# Reading a Nanobody Interface, Mutant by Mutant: the Tram-like Protein of *Campylobacter*

The target is a Tram-like protein from an unclassified *Campylobacter*; the chain shown may be one domain of it.

Target sequence: MNTLNKGINMLNFTNMNYIDLKAFTKKKTIFCALNSNAFCMSYEGKNRFLQKDGLALLSLQEELYKTFNLKQKLRYFFIKNALCSKAKTILEEKGFICSYVI

The site combines a greasy patch on strands, including the target's F31, A33, C40, M41 and F78, with loop residues such as F13, N17 and Y18. The binder is a nanobody, numbered sequentially along the chain, which reaches the target mainly through its three variable loops (CDRs).

Starting binder: QVQLQESGGGLVQAGGSLRLSCAASGSGILFLILGWYRQAPGKLRELVAAIDFMGETEYADSVKGRFTISRDNAKNTVYLQMNSLKAEDTAVYYCNAERNVNGKTYDYWGQGTQVTVSS

This is the structural model for those sequences.
């Protein structure tokens, strides 16, 4: 059974399941994945992530939680490019852990 | 869609080192588990190492202490540093990525890179 079986159980970030966001946003630079432990969002766009983008992300997160009855208490936001300090502040005030991708 | 391209394979003397690279292209790659598998002639493909996006790793017992997997999320690239190589490490090495979407699993595979360890 070794050919396709990874044999891996990584505690916090195993079995991440992407949510298809097409019904929720036209943006192609936002991604969302979760498992039983964590709800993760990422921004892969090239533009600086501004306060208004942070507010939109929070609204999307709330809509997803309501729509899918999500319960995860750990919420992460990952970003490759520049994150405006005001955007970071509003996300962290709402309980997101913000991190640059490394 | 995710495309994977391995590089860095070749011929090496026993006791030597190689570093494999796998460049992933596409979008939405960050949260995937990335890994390396290998297949020697007449043997089943086996897991060598895997890494999640937060850097947590898993290794096959046969390579622990000799191989190190690492991941550069900014470049969407995964590496396998192979030290103290042995003849039994001779195989085609495949990069792998696994994505789950709404409970459906997608596996993506590279074309493989040959590693040959001469004694």
């Amino acid at each position: 059974m070794n050919t396709l079986n990874k044999g891996i159980n990584m505690l916090n970030f195993t079995n991440m399941n992407y949510i298809d966001l097409k019904a929720f946003t036209k943006k192609k630079t936002i991604f969302c994945a979760l498992n039983s432990n964590a709800f993760c969002m990422s921004y892969e766009g090239k533009n600086r992530f501004l306060q208004k983008d942070g507010l939109a992300l929070l609204s999307l997160q709330e809509e997803l939680y309501k729509t899918f009855n999500l319960k995860q208490k750990l919420r992460y936001f990952f970003i490759k490019n520049a994150l405006c300090s005001k955007a970071k502040t509003i996300l962290e005030e709402k309980g997101f852990i913000c991190s640059y991708v490394i | 869609q995710v495309q994977l391209q391995e590089s860095g394979g070749g011929l090496v003397q026993a006791g030597g080192s190689l570093r494999l690279s796998c460049a992933a292209s596409g979008s939405g790659i960050l949260f995937l588990i990335l890994g390396w598998y290998r297949q020697a002639p007449g043997k089943l493909r086996e897991l060598v190492a895997a890494i999640d996006f937060m850097g947590e790793t898993e290794y096959a017992d046969s390579v622990k202490g000799r191989f190190t997997i690492s991941r550069d999320n900014a470049k969407n690239t995964v590496y396998l540093q192979m030290n103290s190589l042995k003849a039994e490490d001779t195989a085609v090495y495949y990069c792998n990525a696994e994505r789950n979407v709404n409970g459906k699993t997608y596996d993506y595979w590279g074309q493989g890179t040959q590693v040959t360890v001469s004694s």

In the starting model, binder F31 in CDR1 sits on the strand patch, CDR2 covers the target's F13 and F78, and CDR3 lies along N17 and Y18. Structures and outcomes alike are computed: each verdict on binding comes from how well a predicted interface scores, not from an experiment.

Each mutant below is built on the incumbent, the best design so far. Try to guess each outcome before reading on.

## 1. F31M, F53V, N102L

Binder F31 (CDR1) packs against the target's Y18, A33, C40, M41, S42 and F78, and its backbone hydrogen-bonds to Y18. F53 (CDR2) rests on F13 and F78. N102 (CDR3) makes a backbone hydrogen bond to N17.

F31M, F53V and N102L on the target: probable impairment. The incumbent stays. The mutant's model is too uncertain to give new contacts, but two mutations remove aromatic rings from a greasy site, which may cost packing.

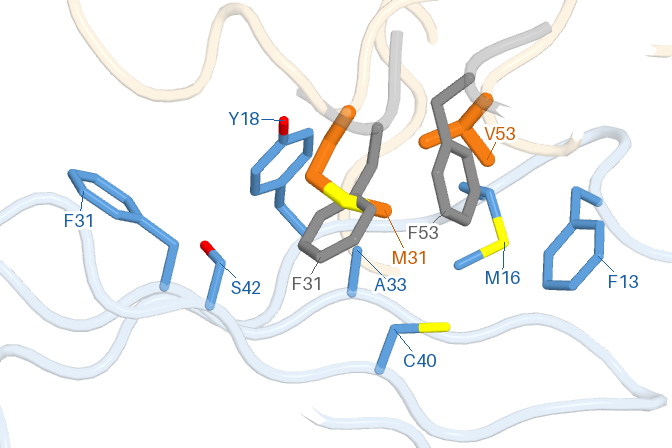
Mutations F31M and F53V laid onto the earlier design's pose, near target residues F13, Y18, F31 and F78's neighbours A33, C40 and S42, with the old side chains gray, the new ones orange and the target's residues blue. Each close-up shows one of several predicted models, with close polar atoms joined by dashes; only those that persist from model to model count as bonds in the text.

## 2. E58K, V101L

E58 (CDR2) has no lasting contact with the target. V101 (CDR3) only grazes the target's N17 and Y18.

Bearing the E58K and V101L substitutions, the binder is predicted to bind the target much more strongly. It becomes the incumbent, so K58 and L101 carry forward. The pose shifts, and L101 now packs against Y18, while K58 still finds no steady partner. Leucine's larger greasy surface may suit the tyrosine, though the two mutations are not separated.

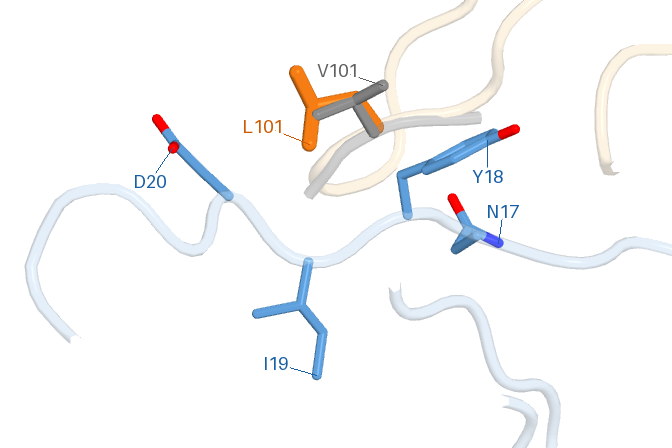
Mutation V101L beside target residues N17, Y18, I19 and D20.

## 3. G28I, R99Y, N102V

G28 (CDR1) offers a backbone hydrogen bond to the target's Y18. R99 (CDR3) packs on the same tyrosine, and N102 now lies only lightly against N17 and Y18.

The G28I, R99Y, N102V variant, set against the incumbent, is predicted to be a much weaker binder of the target. The incumbent is kept. No dependable new contacts can be read from the model. Glycine has no side chain, so isoleucine may crowd a place where only backbone fitted before.

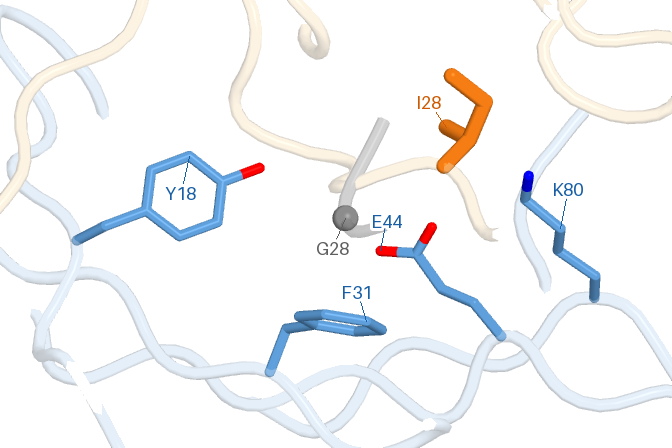
Mutation G28I laid onto the earlier design's pose, near target residues Y18, F31, E44 and K80.

## 4. G28K, N100P, G103S

G28 again supplies its backbone bond to Y18. N100 (CDR3) packs on the target's N17 and pairs backbone to backbone with Y18. G103 (CDR3) lightly touches N17.

Annotation for G28K, N100P, G103S: probably a much worse binder. The incumbent stands. The predicted pose is too unsure to interpret. Proline stiffens the backbone and has less capacity for backbone hydrogen bonding, a plausible handicap where N100 pairs with Y18.

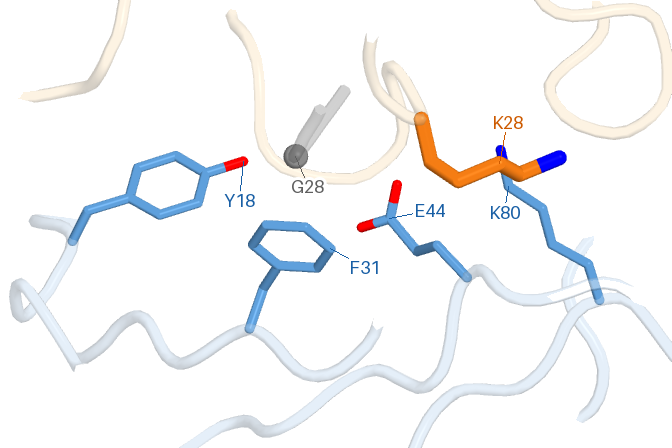
Mutation G28K laid onto the earlier design's pose, near target residues Y18, F31, E44 and K80.

## 5. G28N, F31G, N100D

This mutant changes three residues that all have backbone bonds to the target's Y18. F31 also fills the strand patch with its ring, and N100 also packs on N17.

G28N, F31G and N100D on the target: probable impairment, and a large one. The incumbent remains. The model settles on no trustworthy arrangement. F31G removes an entire aromatic side chain, which probably leaves the greasy patch poorly covered.

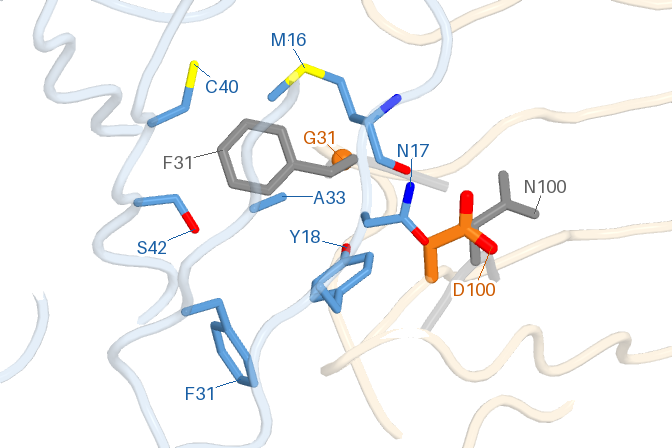
Mutations F31G and N100D laid onto the earlier design's pose, near target residues N17, Y18, F31, A33 and C40.

## 6. L30Q, F31D, N102K

L30 (CDR1) packs on the target's F78 and V101, with a backbone hydrogen bond to E44. F31 occupies the neighbouring patch, and N102 brushes N17 and Y18.

Bearing L30Q, F31D and N102K, the binder is predicted to bind the target far less strongly. Nothing carries forward. Its contacts cannot be assigned with confidence. Polar glutamine and charged aspartate are likely poor replacements for greasy side chains facing a greasy surface.

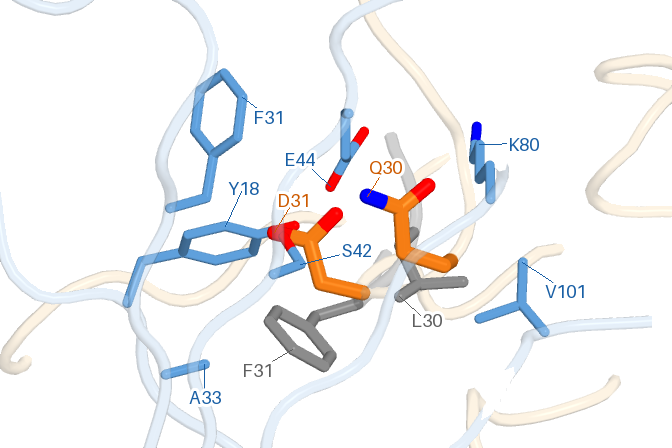
Mutations L30Q and F31D laid onto the earlier design's pose, near target residues Y18, A33, S42, E44 and V101.

## 7. S27P, L32F, L101I

S27 (CDR1) packs on the target's F31. L32 (CDR1) and L101 (CDR3) both lean on Y18.

The S27P, L32F, L101I variant, set against the incumbent, is predicted to be a weaker binder of the target. The incumbent stays. The pose shifts: P27 still meets F31 and I101 still meets Y18, but F32 has no lasting contact. L30 loses its backbone bond to E44, while binder A74 gains one to K80. The lost contact at position 32 may contribute, even though phenylalanine is itself greasy.

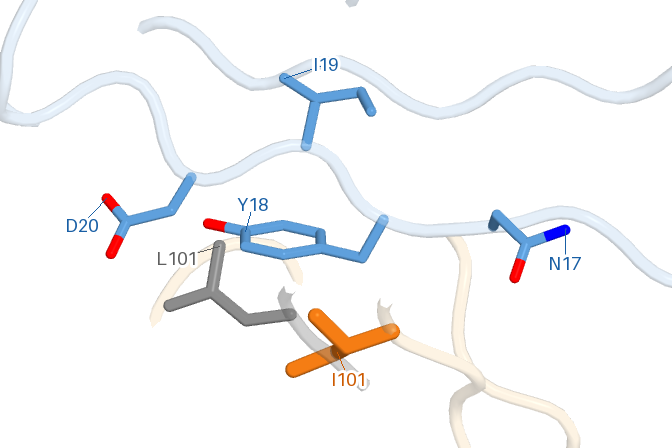
Mutation L101I beside target residues N17, Y18, I19 and D20.

## 8. M54F, R99K

M54 (CDR2) packs on the target's F13, and R99 (CDR3) on Y18. Both mutations keep the general character of the side chain: greasy for greasy, positive for positive.

Annotation for M54F, R99K: probably a neutral change. The incumbent is retained. F54 touches F13 and M16, and K99 keeps Y18. The pose shifts, with L101 gaining contacts to N17 and D20 while I29 and L30 lose backbone bonds to E44. Gains and losses may roughly cancel.

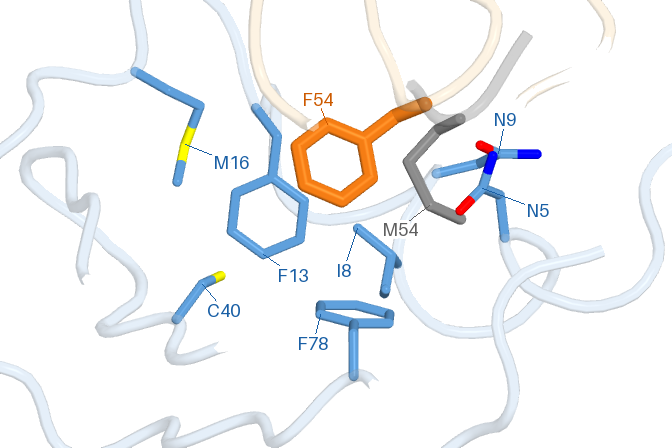
Mutation M54F beside target residues I8, F13, M16, C40 and F78.

## 9. L30W, L101W

L30 covers the target's F78 and V101, and its backbone bonds to E44. L101 packs on Y18. Both leucines become tryptophan.

L30W and L101W on the target: probable impairment, again large. The incumbent stays. W30 spreads over S42, E44, F78, I79, K80 and V101, and W101 keeps Y18. Yet the pose shifts, F31 loses M41, and framework residue N73 loses its backbone pairing with I102. Accommodating such large side chains may disturb the rest of the interface; more contacts at one position do not guarantee a better whole.

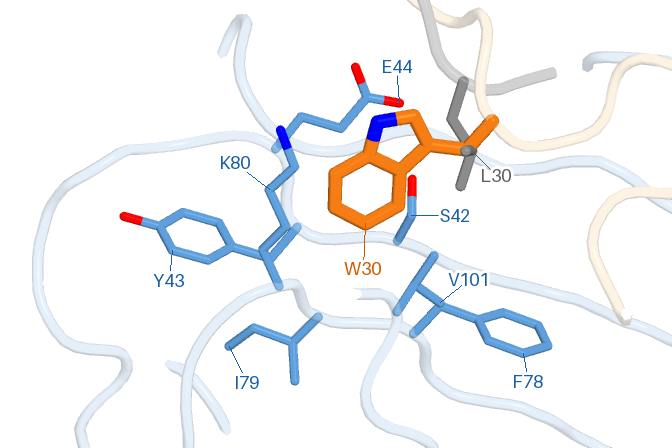
Mutation L30W beside target residues S42, E44, F78, I79, K80 and V101.

## 10. S27Y, G28R, F53I

S27 sits against the target's F31, G28 gives its backbone bond to Y18, and F53 packs on F13 and F78.

Bearing S27Y, G28R and F53I, the binder is predicted to bind the target much less strongly. The incumbent holds. With no reliable pose, the new contacts stay unknown. Two of the mutations put large side chains on neighbouring small residues, so crowding is a reasonable suspicion.

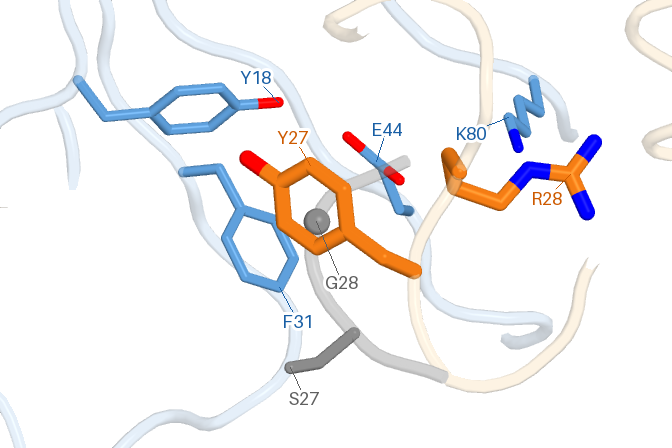
Mutations S27Y and G28R laid onto the earlier design's pose, near target residues Y18, F31, E44 and K80.

## 11. L32N, L101G

Here both mutations fall on leucines that pack against the target's Y18, one from CDR1 and one from CDR3.

The L32N, L101G variant, set against the incumbent, is predicted to be a far weaker binder of the target. The incumbent remains. Its model is too vague to show what replaces the old contacts. Asparagine is polar and glycine has no side chain, so Y18 probably loses greasy cover from both loops.

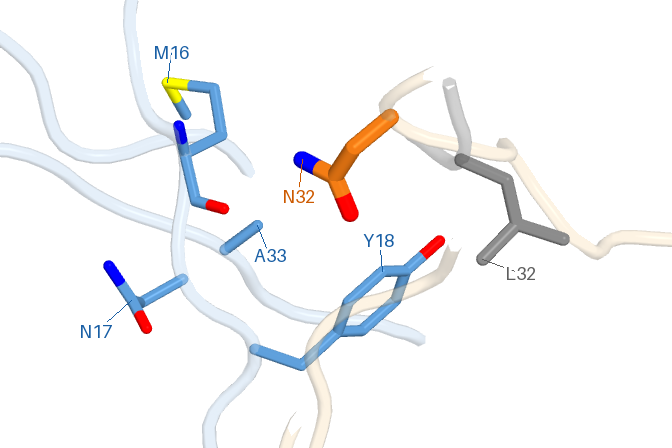
Mutation L32N laid onto the earlier design's pose, near target residues M16, N17, Y18 and A33.

## 12. F31W, L101D, G103S

F31 fills the strand patch, L101 packs on Y18, and G103 skims N17.

Annotation for F31W, L101D, G103S: probably a much worse binder. The incumbent is unchanged. W31 keeps all of F31's contacts and adds M16, F31 and C32 of the target. D101, however, merely skims Y18, S103 touches N17 as lightly as before, and L32 loses Y18 in a shifted pose. A charged aspartate is likely a poor substitute for greasy leucine against the tyrosine.

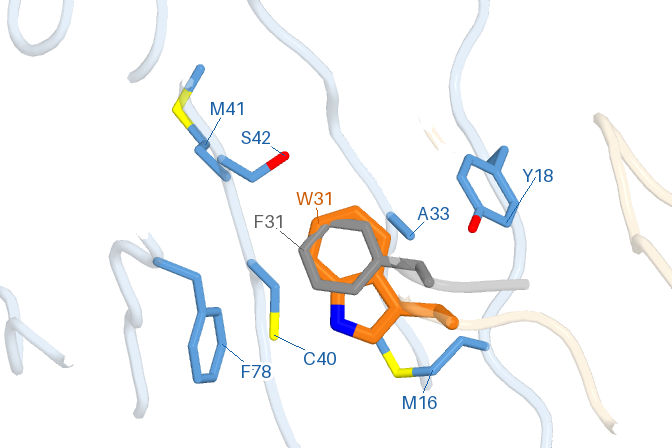
Mutation F31W beside target residues M16, Y18, A33, C40, M41, S42 and F78.

## 13. N100Y, N102V

N100 packs on the target's N17 and pairs through its backbone with Y18. N102 has only light contact with those two residues.

N100Y and N102V on the target: probable impairment, and a large one. The incumbent stays. Y100 keeps both of N100's interactions, V102 touches the same residues as before, and M54 even gains M10. The listed contacts do not explain the result.

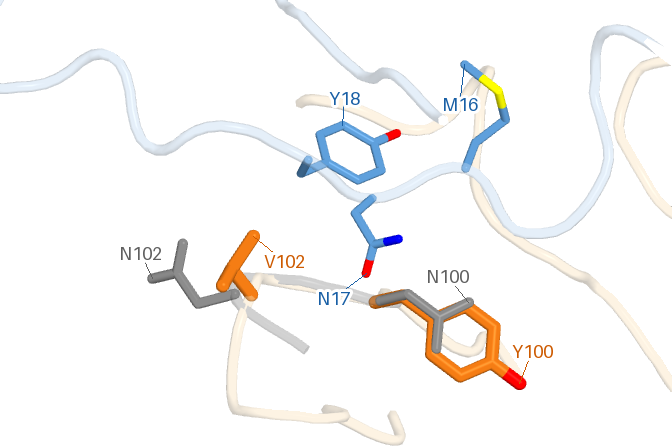
Mutations N100Y and N102V beside target residues M16, N17 and Y18.

## 14. F31Y, L32E, G103A

F31 sits in the strand patch, L32 packs on Y18, and G103 lightly meets N17.

Bearing F31Y, L32E and G103A, the binder is predicted to bind the target far less strongly. The incumbent stays. The model gives no firm picture of the new interface. L32E exchanges a greasy side chain for a charged one, which probably suits the face of Y18 poorly.

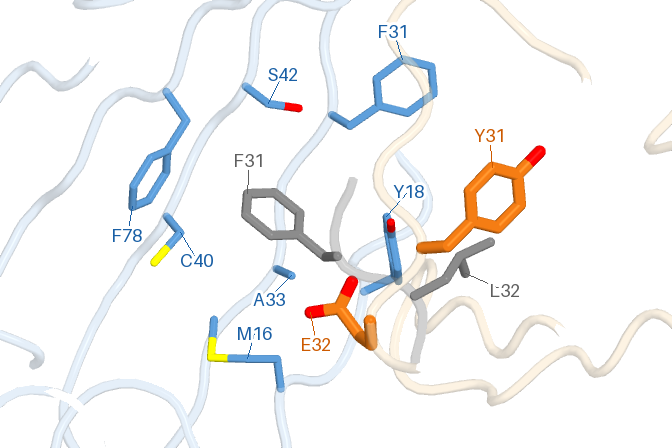
Mutations F31Y and L32E laid onto the earlier design's pose, near target residues M16, Y18, A33, C40 and F78.

## 15. S27R, I33T, E56L

S27 packs on the target's F31. I33 (CDR1) has no lasting contact, and E56 (CDR2) rests on M10.

The S27R, I33T, E56L variant, set against the incumbent, is predicted to be a stronger binder of the target. It becomes the incumbent, carrying R27, T33 and L56 forward. R27 reaches K28 as well as F31, despite the like charges, and L56 keeps M10. T33 remains without a steady partner. Elsewhere, F53 gains M16 and L101 gains D20. Leucine is probably a better match than glutamate for greasy methionine, but the three mutations share the credit.

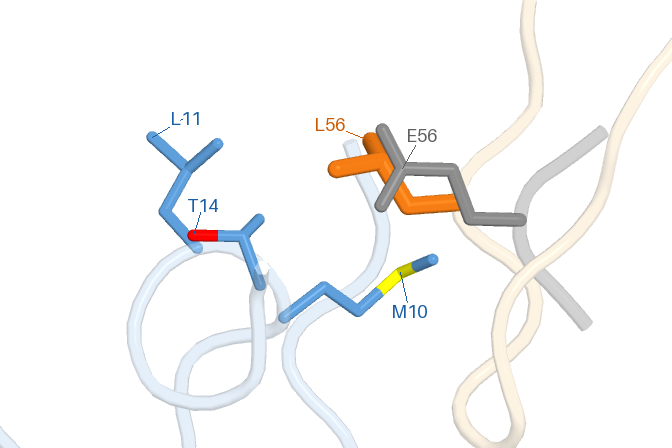
Mutation E56L beside target residues M10, L11 and T14.

## 16. R27S, L56E, E98Q

R27 packs on the target's K28 and F31, and L56 on M10. E98 (CDR3) has no steady contact. The first two mutations restore the starting residues.

Annotation for R27S, L56E, E98Q: probably a worse binder. The incumbent keeps R27, L56 and E98. S27 retains only F31, E56 just grazes M10, and Q98 finds no partner. N100 gains a side-chain hydrogen bond to M16's backbone, but L101 loses D20. The smaller side chain at 27 and the charged one at 56 may both reduce packing.

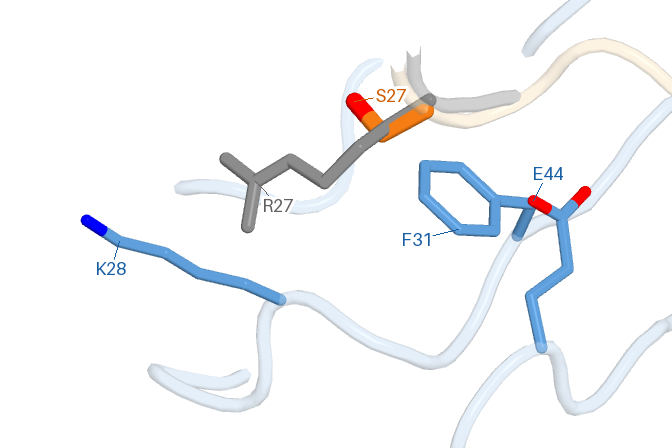
Mutation R27S beside target residues K28, F31 and E44.

## 17. R27S, G28N, M54F

R27 again covers K28 and F31. G28 now has backbone bonds to both Y18 and E44, and M54 packs on L4, F13 and F78.

R27S, G28N and M54F on the target: probable impairment, a large one. The incumbent stays. N28 forms side-chain hydrogen bonds to Y18, S42 and E44, but the glycine's backbone bonds are gone. S27 only skims Y18 and F31, F54 moves to M10, and F31 loses M41 and S42. New polar contacts at 28 apparently do not compensate for the disturbance.

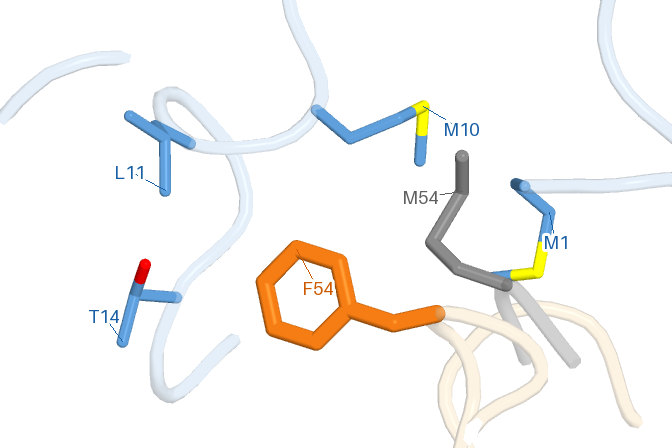
Mutation M54F, with the old binder laid onto the new pose, near target residues M1, M10, L11 and T14.

## 18. M54F, E98Q, R99K

M54 packs on L4, F13 and F78, E98 has no steady partner, and R99 lies on Y18. All three mutations have appeared before, in other company.

Bearing M54F, E98Q and R99K, the binder is predicted to bind the target more strongly. It becomes the incumbent. F54 settles on L11 and M16, K99 keeps Y18, and Q98 hydrogen-bonds to N15. T33 also bonds to N15, A50 reaches F13, and F31 adds M16, although F53 gives up F13 and M16. An uncharged, polar glutamine may suit N15 well, but no mutant isolates its effect.

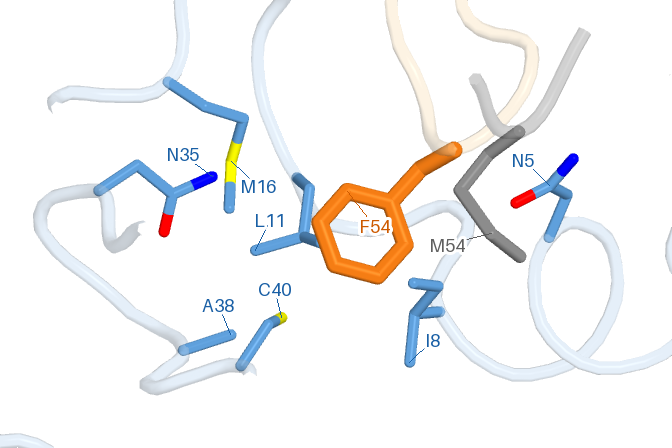
Mutation M54F beside target residues I8, L11, M16, A38 and C40.

## The best design

The last mutant is the overall best, and is predicted to bind far more strongly than the starting binder.

Final binder: QVQLQESGGGLVQAGGSLRLSCAASGRGILFLTLGWYRQAPGKLRELVAAIDFFGLTKYADSVKGRFTISRDNAKNTVYLQMNSLKAEDTAVYYCNAQKNLNGKTYDYWGQGTQVTVSS

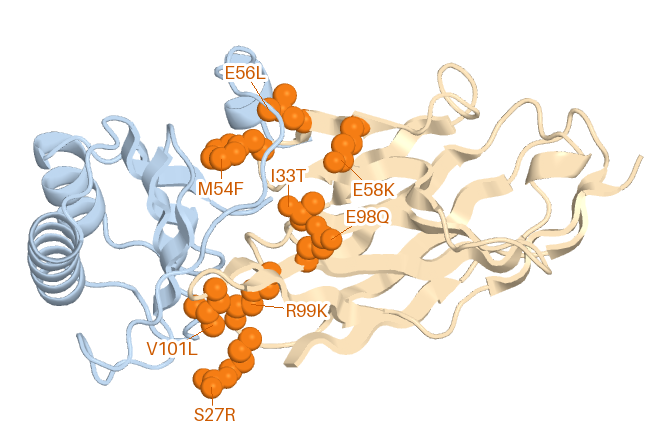
The whole final complex, with the target pale blue, the binder pale orange and the side chains that differ from the start shown as orange spheres.

## What this target wants from a binder

The predictions favor a greasy CDR1 core. Phenylalanine at 31 serves the strand patch, and leucines at 30 and 32 cover F78, V101 and Y18. Every replacement tried at these positions loses, including larger aromatics, though always alongside other mutations. Glycine at 28 also looks worth keeping: isoleucine, lysine, asparagine and arginine all appear only in losing mutants.

At 27, arginine is favored over serine, proline and tyrosine, again without isolated proof. In CDR2, keep phenylalanine at 53 and prefer leucine to glutamate at 56. Phenylalanine at 54 depends on its company: it appears in a neutral, a losing and a winning mutant.

In CDR3, leucine at 101 is the favored partner for Y18; isoleucine, tryptophan, glycine and aspartate all accompany losses. Keep asparagine at 100, and leave 102 and 103 alone. A positive side chain at 99 works as arginine or lysine, while glutamine at 98 helps only in some settings.

Above all, avoid charge in the greasy patch, bulk at glycine 28, and judging a mutation by its contact list alone.